A tryptophan, the only one in its chain, sits in a loop of the DUF7336 domain-containing protein from Eubacteriales. Together with aromatic strand residues and an acidic helix, it forms the site that an antibody Fv is designed against here. Every structure and binding change below comes from computation on predicted interfaces, and none is measured.

Target: MKKLYLVYGNTWFGGYGEEIHIFGVFSSRKMAEKVKKQAEDEYFEQDQQSRFTELNDRSEVEFYIVEIPEDTRIDEKLGGYIE

Starting Fv: VH: QVQLVQSGAEVKKPGSSVKVSCKASGGTSSINSISWVRQAPGQGLEWMGWIDPLLEKRNYAQKFQGRVIITADESSNTAYMELNSLKSEDTAVYYCAKITLVRNGRGPGGIAYAMAIWGQGTMVTVSS VL: DIVLTQTPLSLPVSLGDQASISCRSSQSLLDGNGFSELHWYLQKPGQSPKLLIYKASFRLSGVPDRFSGSGSGTDFTLKISRVEAEDLGVYFCSQGIINQPYTFGAGTKLELK

The two are predicted to dock like this:
């Protein structure tokens, strides 16, 4: 059974609501971990270049990897996990 | 902020090769999702190819297939574009550009990958 | 191969005018998620291109709100509500997504009358 790795995270850090962004789906967990780190780094860097920064520390940006089996029903919750 | 700094201008003879470098510096971003785009004098922009060493992928525009070699060295945060068998019509400014996360204004929404960071350009002149 | 056709190629204006630039794609740029992968850049003389609008209508952070993008599928428009001197230069539309080939329109030169 082929396993895939979905990289995602909530890119909404203020106000009301939630915005879940998918950064990619990979067949290698190692590649998924590299993409997760890259996305976290880039998001934090983009926030720090804003006139009104919302984040104080890089660790406040935390994205996730979910293992997803191919062609299989899954029962995974996105978003609620972050909150 | 991440910056892309390119190697200096070059003058080349027809039939030779050129290798232009593009170094990512500043910020926490590494050398990935780099496109090469050229612009002949007074002309528009022409995409040449793309590399992402993190994804272990690269693509070349069909026009440059067989003449262009795009590589990256992750340890030095540097991408390279080599163009072989130069002709006078290859005289152009060569840009590297990075695809990175962007957002629209302040607040939530509109997160995307876009080609938002550009190097300063490298003039390559092919003449005898 | 996707072809982007910009009109006009030259757009003379007076400062304070509204400007409108068209980009037409030979193929639909609409992705499976309802977004058109059409982007707008400004290149001022002697400078690298700068991204203004991505995915047809999203204004990049820091871009003035006098710039707006619209359209979907094959027909796209960039509007400048009141042209300022710093807006002069060549505007390019572009199509592309991460990991895929990009193409550019021929450009529209925004210049003073």
């Amino acid at each position: 059974m082929k396993k895939l790795y979905l990289v995602y995270g909530n890119t909404w850090f203020g106000g009301y609501g939630e915005e879940i962004h998918i950064f990619g789906v990979f067949s290698s967990r190692k590649m998924a971990e590299k993409v997760k780190k890259q996305a976290e780094d880039e998001y934090f860097e983009q926030d720090q270049q804003s006139r009104f920064t919302e984040l104080n520390d890089r660790s406040e940006v935390e994205f996730y990897i979910v293992e997803i089996p191919e062609d299989t029903r899954i029962d995974e919750k996105l978003g609620g996990y972050i909150e | 902020q991440v910056q892309l700094v390119q190697s200096g201008a070059e003058v080349k003879k027809p039939g030779s090769s050129v290798k232009v470098s593009c170094k990512a510096s500043g910020g926490t971003s590494s050398i990935n999702s780099i496109s090469w785009v050229r612009q002949a004098p007074g002309q528009g922009l022409e995409w040449m190819g793309w590399i992402d060493p993190l994804l272990e992928k690269r693509n070349y525009a069909q026009k440059f297939q067989g003449r262009v070699i795009i590589t990256a060295d992750e340890s030095s945060n540097t991408a390279y574009m080599e163009l072989n068998s130069l002709k006078s019509e290859d005289t152009a400014v060569y840009y590297c550009a990075k695809i990175t996360l962007v957002r629209n204004g302040r607040g939530p929404g509109g997160i995307a990958y876009a080609m938002a960071i550009w190097g300063q350009g490298t003039m390559v002149t092919v003449s005898s | 191969d996707i072809v982007l056709t910009q009109t006009p190629l030259s757009l003379p204006v007076s400062l304070g005018d509204q400007a409108s630039i068209s980009c037409r794609s030979s193929q639909s740029l609409l992705d499976g998620n309802g977004f058109s992968e059409l982007h707008w850049y400004l290149q001022k003389p002697g400078q690298s291109p700068k991204l203004l609008i991505y995915k047809a209508s999203f204004r990049l952070s820091g871009v003035p709100d006098r710039f707006s993008g619209s359209g979907s599928g094959t027909d796209f428009t960039l509007k400048i509500s009141r042209v300022e001197a710093e807006d002069l230069g060549v505007y390019f539309c572009s199509q592309g997504i991460i990991n895929q080939p990009y193409t550019f329109g021929a450009g529209t030169k925004l210049e003073l009358k």

Numbering is sequential along each chain, and binder residues are marked VH or VL. Each mutant is compared with the parent, the best design so far.

## VH 100 and 106

With T to A at position 100 and R to I at position 106, both in VH CDR-H3, the binder is predicted to bind worse. In the parent, VH T100 hydrogen-bonds to E42 on the target's helix, and VH R106 rests against target F52. The mutant has no reliable placement, so the cost cannot be traced to either mutation. The parent stays.

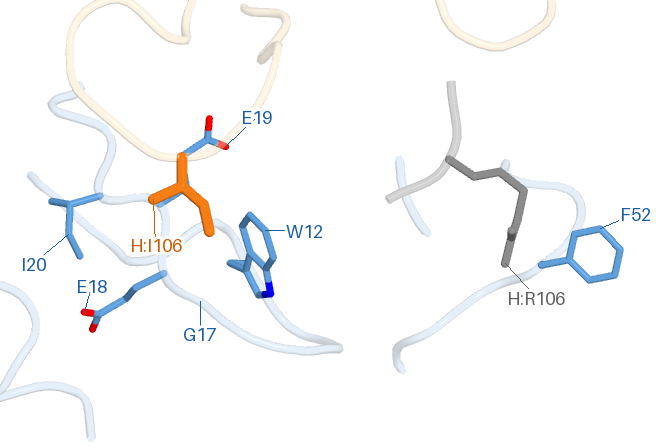
VH R to I at position 106, overlaid on the parent's pose near target W12, E19 and F52, with the old side chain gray, the new one orange and target residues blue. In every panel, a dashed line is a polar contact in that particular model; a bond that most other predictions lack is treated as absent in the text.

## VH 107 and 108, VL 60

The mutations are G to R at position 107 and P to R at position 108 in VH, plus L to Y at position 60 in VL, and the prediction is improved binding. VH R108 lies against target W12 as the proline did, but adds hydrogen bonds to the backbone of target Y16 and E18. Arginine's long reach and several donors suit exposed loop carbonyls. VH R107 only grazes target W12, and VL Y60 in CDR-L2 brushes target Q46. No single mutation is isolated, and all three carry forward.

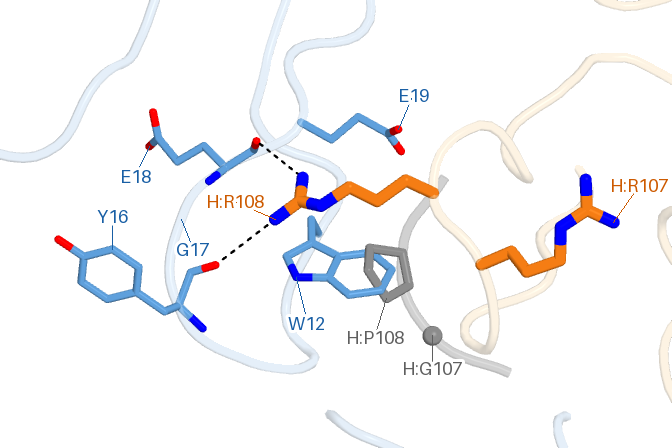
VH G to R at position 107 and P to R at position 108, beside target W12, Y16 and E18.

## VH 105 and 111, VL 97

Modeled here are G to R at position 105 and I to L at position 111 in VH, with I to V at position 97 in VL, and binding appears about unchanged. VH R105 gains salt bridges to target D47 and E54, VH L111 keeps isoleucine's contacts, and VL 97 stays unengaged. However, VH R103 loses its bridge to target D47, and VH T100 and L101 lose their hydrogen bonds to target E42. Gains and losses may cancel, and the parent is kept.

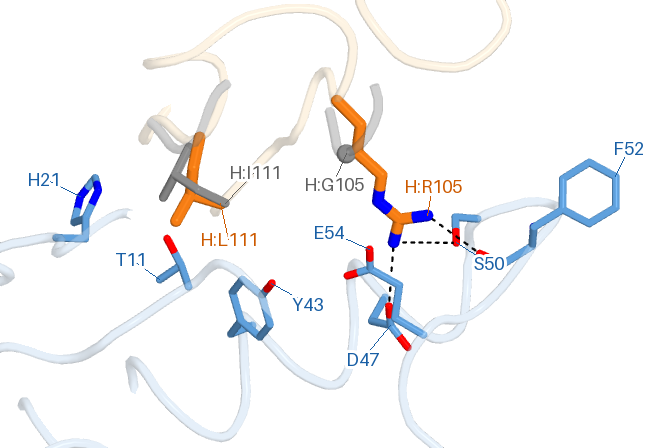
VH G to R at position 105 and I to L at position 111, with target H21, Y43, D47 and E54.

## VH 98 and 108, VL 60

Next to the parent, a mutant with K to R at position 98 and R to V at position 108 in VH, plus Y to L at position 60 in VL, is predicted to bind far worse. No dependable pose emerges. The parent's VH K98 forms a salt bridge with target E42, which arginine might disturb, and valine cannot supply the side-chain hydrogen bonds of VH R108.

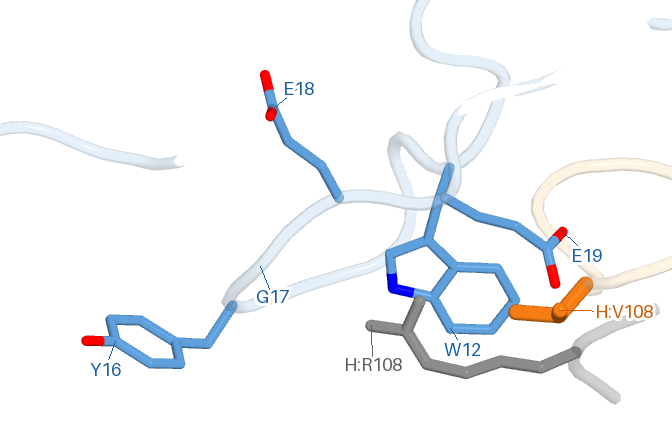
VH R to V at position 108, overlaid on the parent's pose near target W12, Y16 and E18.

## VH 101

The computed verdict on L to P at position 101 in VH is greatly reduced binding. The leucine nestles against target F23, E42 and Y43, while its backbone hydrogen-bonds to E42. Proline has less reach and no amide hydrogen, which may be why this mutant finds no convincing pose.

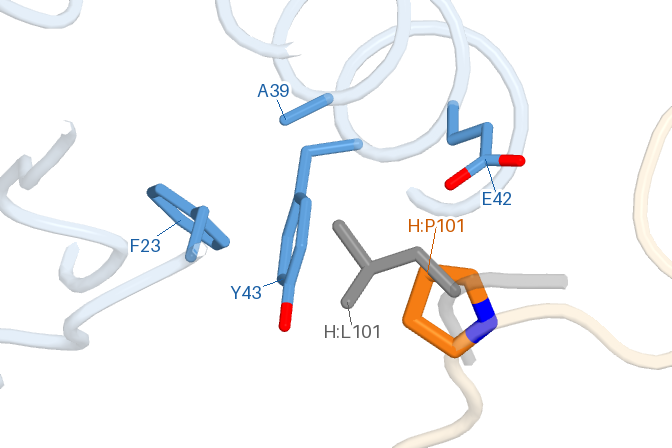
VH L to P at position 101, with target F23, E42 and Y43.

## VH 103 and 108, VL 96

With R to V at position 103 and R to P at position 108 in VH, and G to S at position 96 in VL, modeled binding ends up worse. VH V103 still meets target Y43 and Q46, but the salt bridges to target D47 and E54 vanish. VH P108 gives up the hydrogen bonds to the target's loop, while VL 96 has no stable contact either way. Both polar losses plausibly contribute.

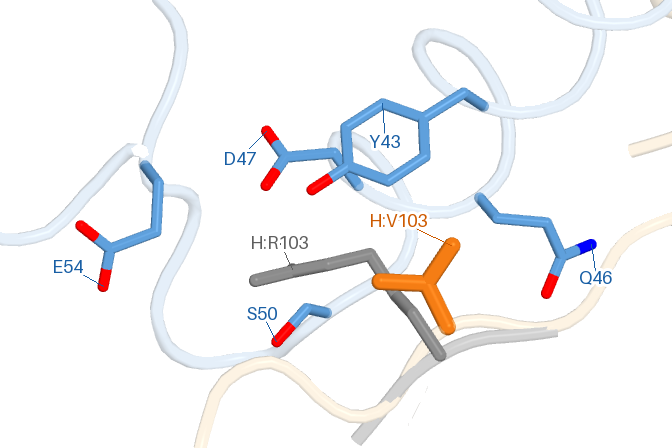
VH R to V at position 103, with target Y43, Q46, D47 and E54.

## VH 113

The mutation is Y to N at position 113 in VH, and the prediction is much weaker binding. The tyrosine lies against target F23, a contact that the small, polar asparagine does not keep. The pose shifts, VH L101 also leaves target F23, and hydrogen bonds to target E42 break. This suggests that the ring braces the surrounding interface.

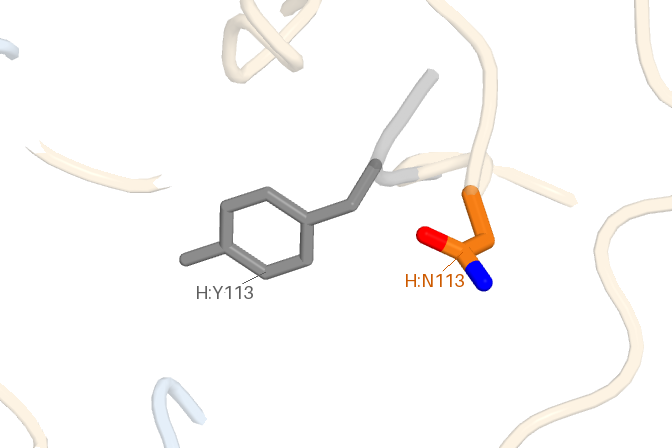
VH Y to N at position 113, with the parent overlaid on the mutant's pose.

## VH 101, 102 and 111

This model carries L to R at position 101, V to H at position 102 and I to Q at position 111 in VH, which appear to impair binding severely. In the parent, VH L101 covers target F23 and Y43, VH I111 fits against target T11, H21 and Y43, and VH V102 skims target Q46. Polar replacements probably suit this largely aromatic surface poorly, though there is no trustworthy pose to inspect.

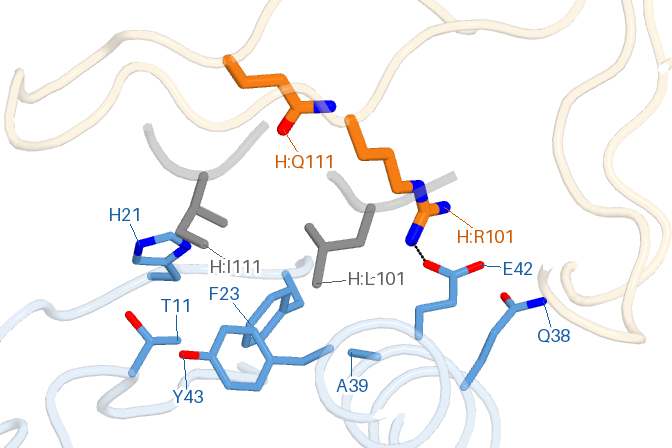
VH L to R at position 101 and I to Q at position 111, with target H21, F23 and Y43.

## VH 54 and 106

Compared with the parent, the mutant with L to I at position 54 and R to G at position 106 in VH is expected to bind better. In CDR-H2, VH I54 keeps leucine's contact with target K34 and adds target Q38, which also gains a hydrogen bond from VH N32. Glycine replaces an arginine that by now has no stable contact, and may let CDR-H3 turn more easily. Either mutation could be responsible, and both carry forward.

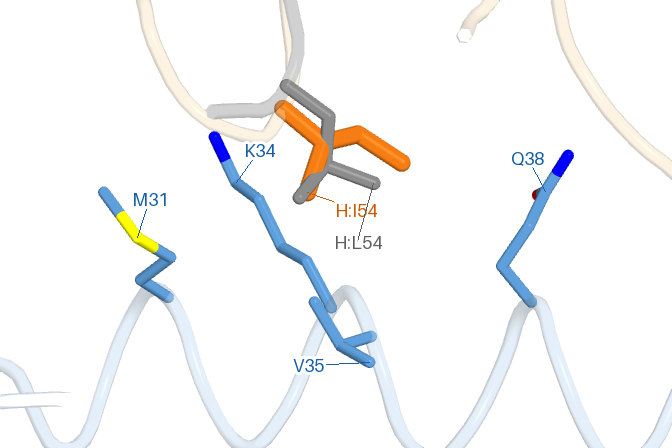
VH L to I at position 54, with target K34 and Q38.

## VH 103, 108 and 111

For R to T at position 103, R to I at position 108 and I to L at position 111 in VH, the predicted verdict is sharply reduced binding. VH T103 loses the salt bridges to target D47 and E54, and VH I108 lets go of target W12 and Y16. VH L111 keeps its contacts and adds target F23, which VH Y113 loses. Removing the arginines is the likelier cause.

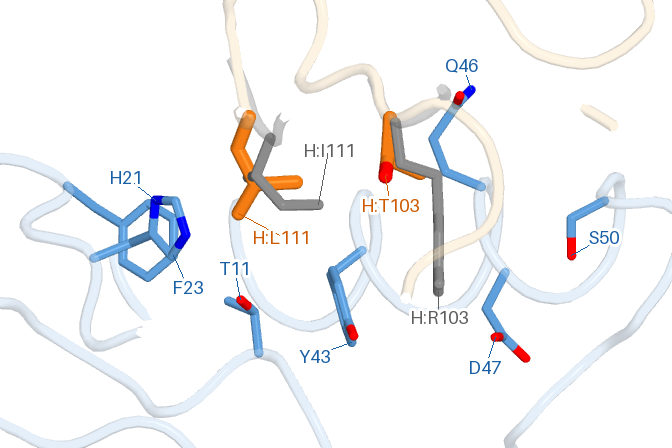
VH R to T at position 103 and I to L at position 111, with target H21, F23, Y43 and D47.

## VH 113 again

As for Y to R at position 113 in VH, the binder ends up far worse in predicted binding. Contact with target F23 again disappears and the pose shifts, with VH Q1 leaving target Q49 and VH L55 leaving target F26. Neither a short polar side chain nor a long charged one seems able to stand in for the ring.

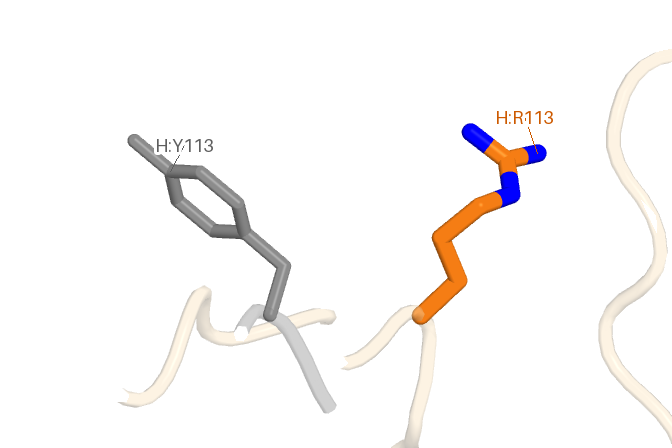
VH Y to R at position 113, with the parent overlaid on the mutant's pose.

## VH 103

The mutation is R to K at position 103 in VH, and the computed call is improved binding. Lysine keeps the salt bridges to target D47 and E54 and the contact with target Q46. It trades a hydrogen bond to target Y43 for close packing against Y43 and D47, so the slimmer side chain may fit better while delivering the same charge. This mutant becomes the parent.

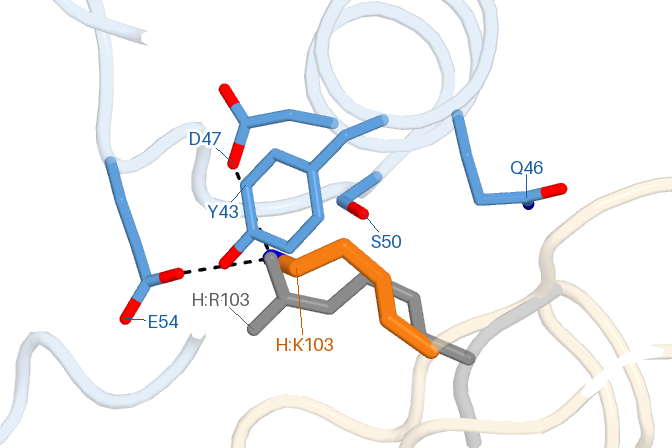
VH R to K at position 103, with target Y43, Q46, D47 and E54.

## VH 105

Modeled next is G to S at position 105 in VH, and it appears to leave binding essentially unaffected. Glycine has no stable target contact, and serine only brushes target W12 and E54, apparently too lightly to matter. The parent keeps its glycine.

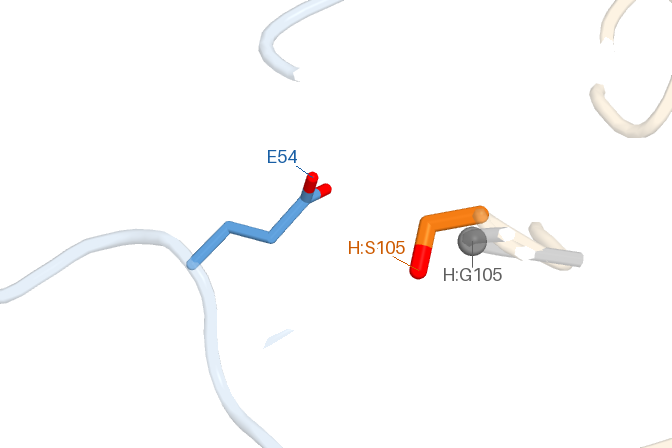
VH G to S at position 105, near target E54.

## VH 111, VL 60

Against the parent, the mutant with I to N at position 111 in VH and Y to K at position 60 in VL is predicted to bind far worse. VH N111 hydrogen-bonds to target T11 and H21 but gives up isoleucine's snug fit against those residues and target Y43. VL K60 loses a faint touch on target Q46. The new bonds probably cannot repay the lost nonpolar packing, although the two mutations are not tested separately.

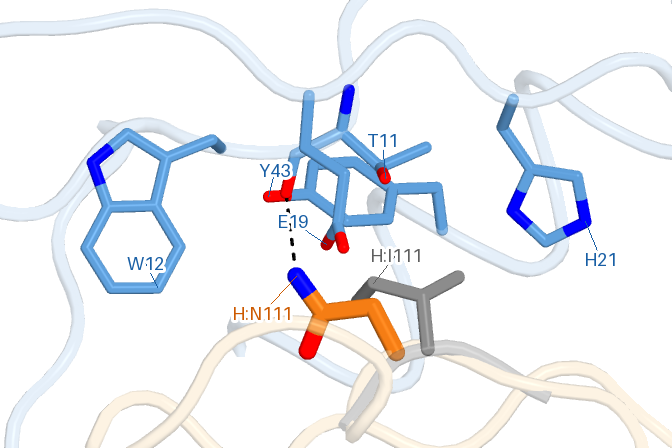
VH I to N at position 111, with target T11, H21 and Y43.

## VH 100, 108 and 111

The modeled verdict on T to H at position 100, R to I at position 108 and I to H at position 111 in VH is much reduced binding. These replace the side chains that engage, respectively, target E42, the target's W12 loop and the patch around target H21. The mutant cannot be placed with confidence, so their individual costs are unknown.

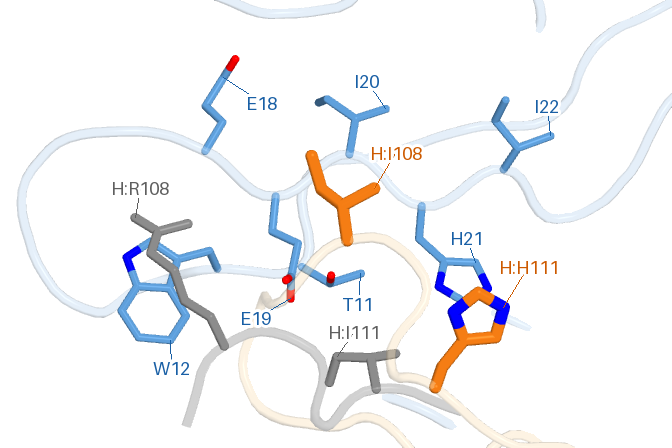
VH R to I at position 108 and I to H at position 111, overlaid on the parent's pose near target T11, W12 and H21.

## VH 103 again

With K to V at position 103 in VH, the binder is expected to bind worse. Valine retains contact with target Y43 and Q46 but cannot pair with target D47 or E54. VH R108 picks up target E54 and drops its hydrogen bonds to target Y16 and E18. This single mutation points to the value of positive charge at VH 103, and lysine stays.

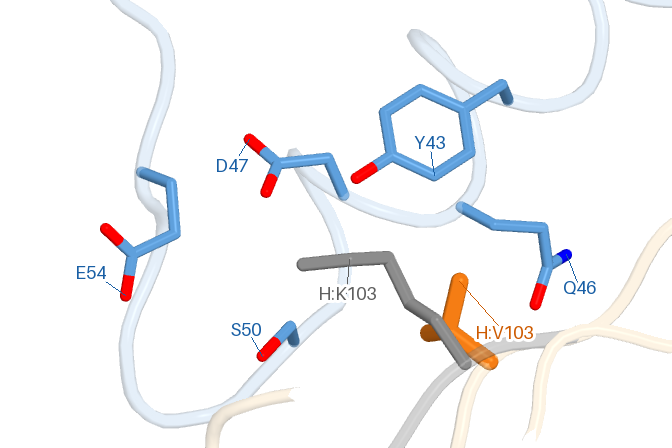
VH K to V at position 103, with target Y43, Q46, D47 and E54.

## VH 28, 100 and 101

The mutations are T to H at position 28, T to N at position 100 and L to Y at position 101 in VH, and predicted binding is far weaker. In CDR-H1, VH H28 turns a glancing contact into packing against target D41, F44, E45 and R58. But VH N100 loses the hydrogen bond to target E42, VH Y101 leaves target F23 and Y43, and the pose shifts. Extra contact at the edge apparently cannot offset a disturbed center.

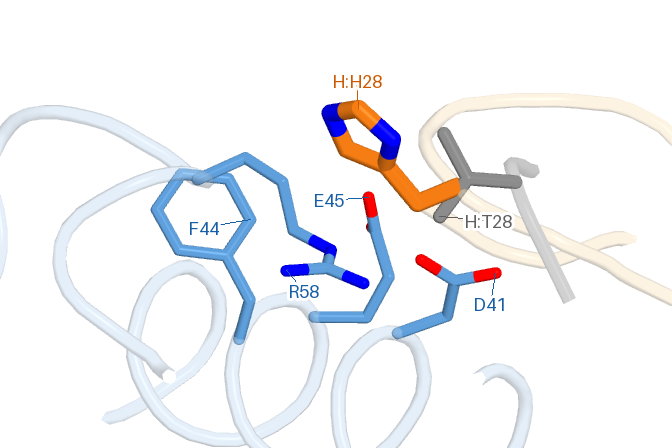
VH T to H at position 28, with target D41, F44, E45 and R58.

## What this target wants

The best design is the mutant that introduces VH K103. It also carries VH I54, G106, R107 and R108, and VL Y60. It is predicted to bind far better than the start, with moderate confidence in the interface.

Final Fv: VH: QVQLVQSGAEVKKPGSSVKVSCKASGGTSSINSISWVRQAPGQGLEWMGWIDPILEKRNYAQKFQGRVIITADESSNTAYMELNSLKSEDTAVYYCAKITLVKNGGRRGGIAYAMAIWGQGTMVTVSS VL: DIVLTQTPLSLPVSLGDQASISCRSSQSLLDGNGFSELHWYLQKPGQSPKLLIYKASFRYSGVPDRFSGSGSGTDFTLKISRVEAEDLGVYFCSQGIINQPYTFGAGTKLELK

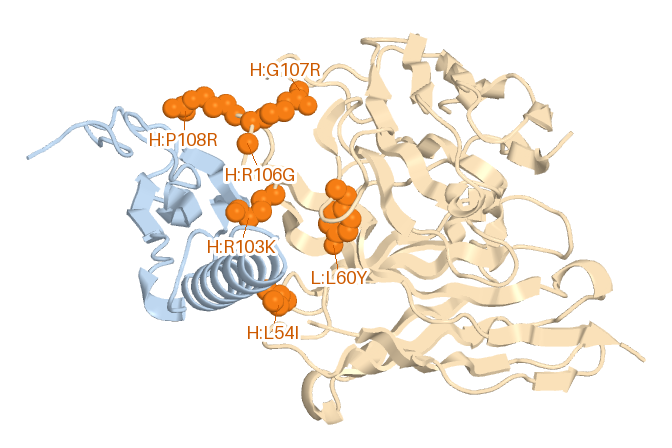
The final complex, with the target pale blue, the binder pale orange and side chains that differ from the start as orange spheres.

The predictions favor an interface carried by CDR-H3. At its center, they prefer aliphatic side chains at VH 101 and 111 against target H21, F23 and Y43, and a tyrosine ring at VH 113 beside target F23. Target E42 is held by VH K98, VH T100 and the backbone of VH L101.

Around that center, they favor a positive charge at VH 103 for target D47 and E54, with lysine ahead of arginine. Arginine at VH 108 for the target's W12 loop and isoleucine at VH 54 for its helix also look suitable, though both are tested only in combination.

The mutations to avoid, by these predictions, put proline at VH 101, make VH 101 or 111 polar, remove the ring at VH 113 or neutralize VH 103. New contacts elsewhere bring no modeled benefit when the grip on target E42 and F23 loosens.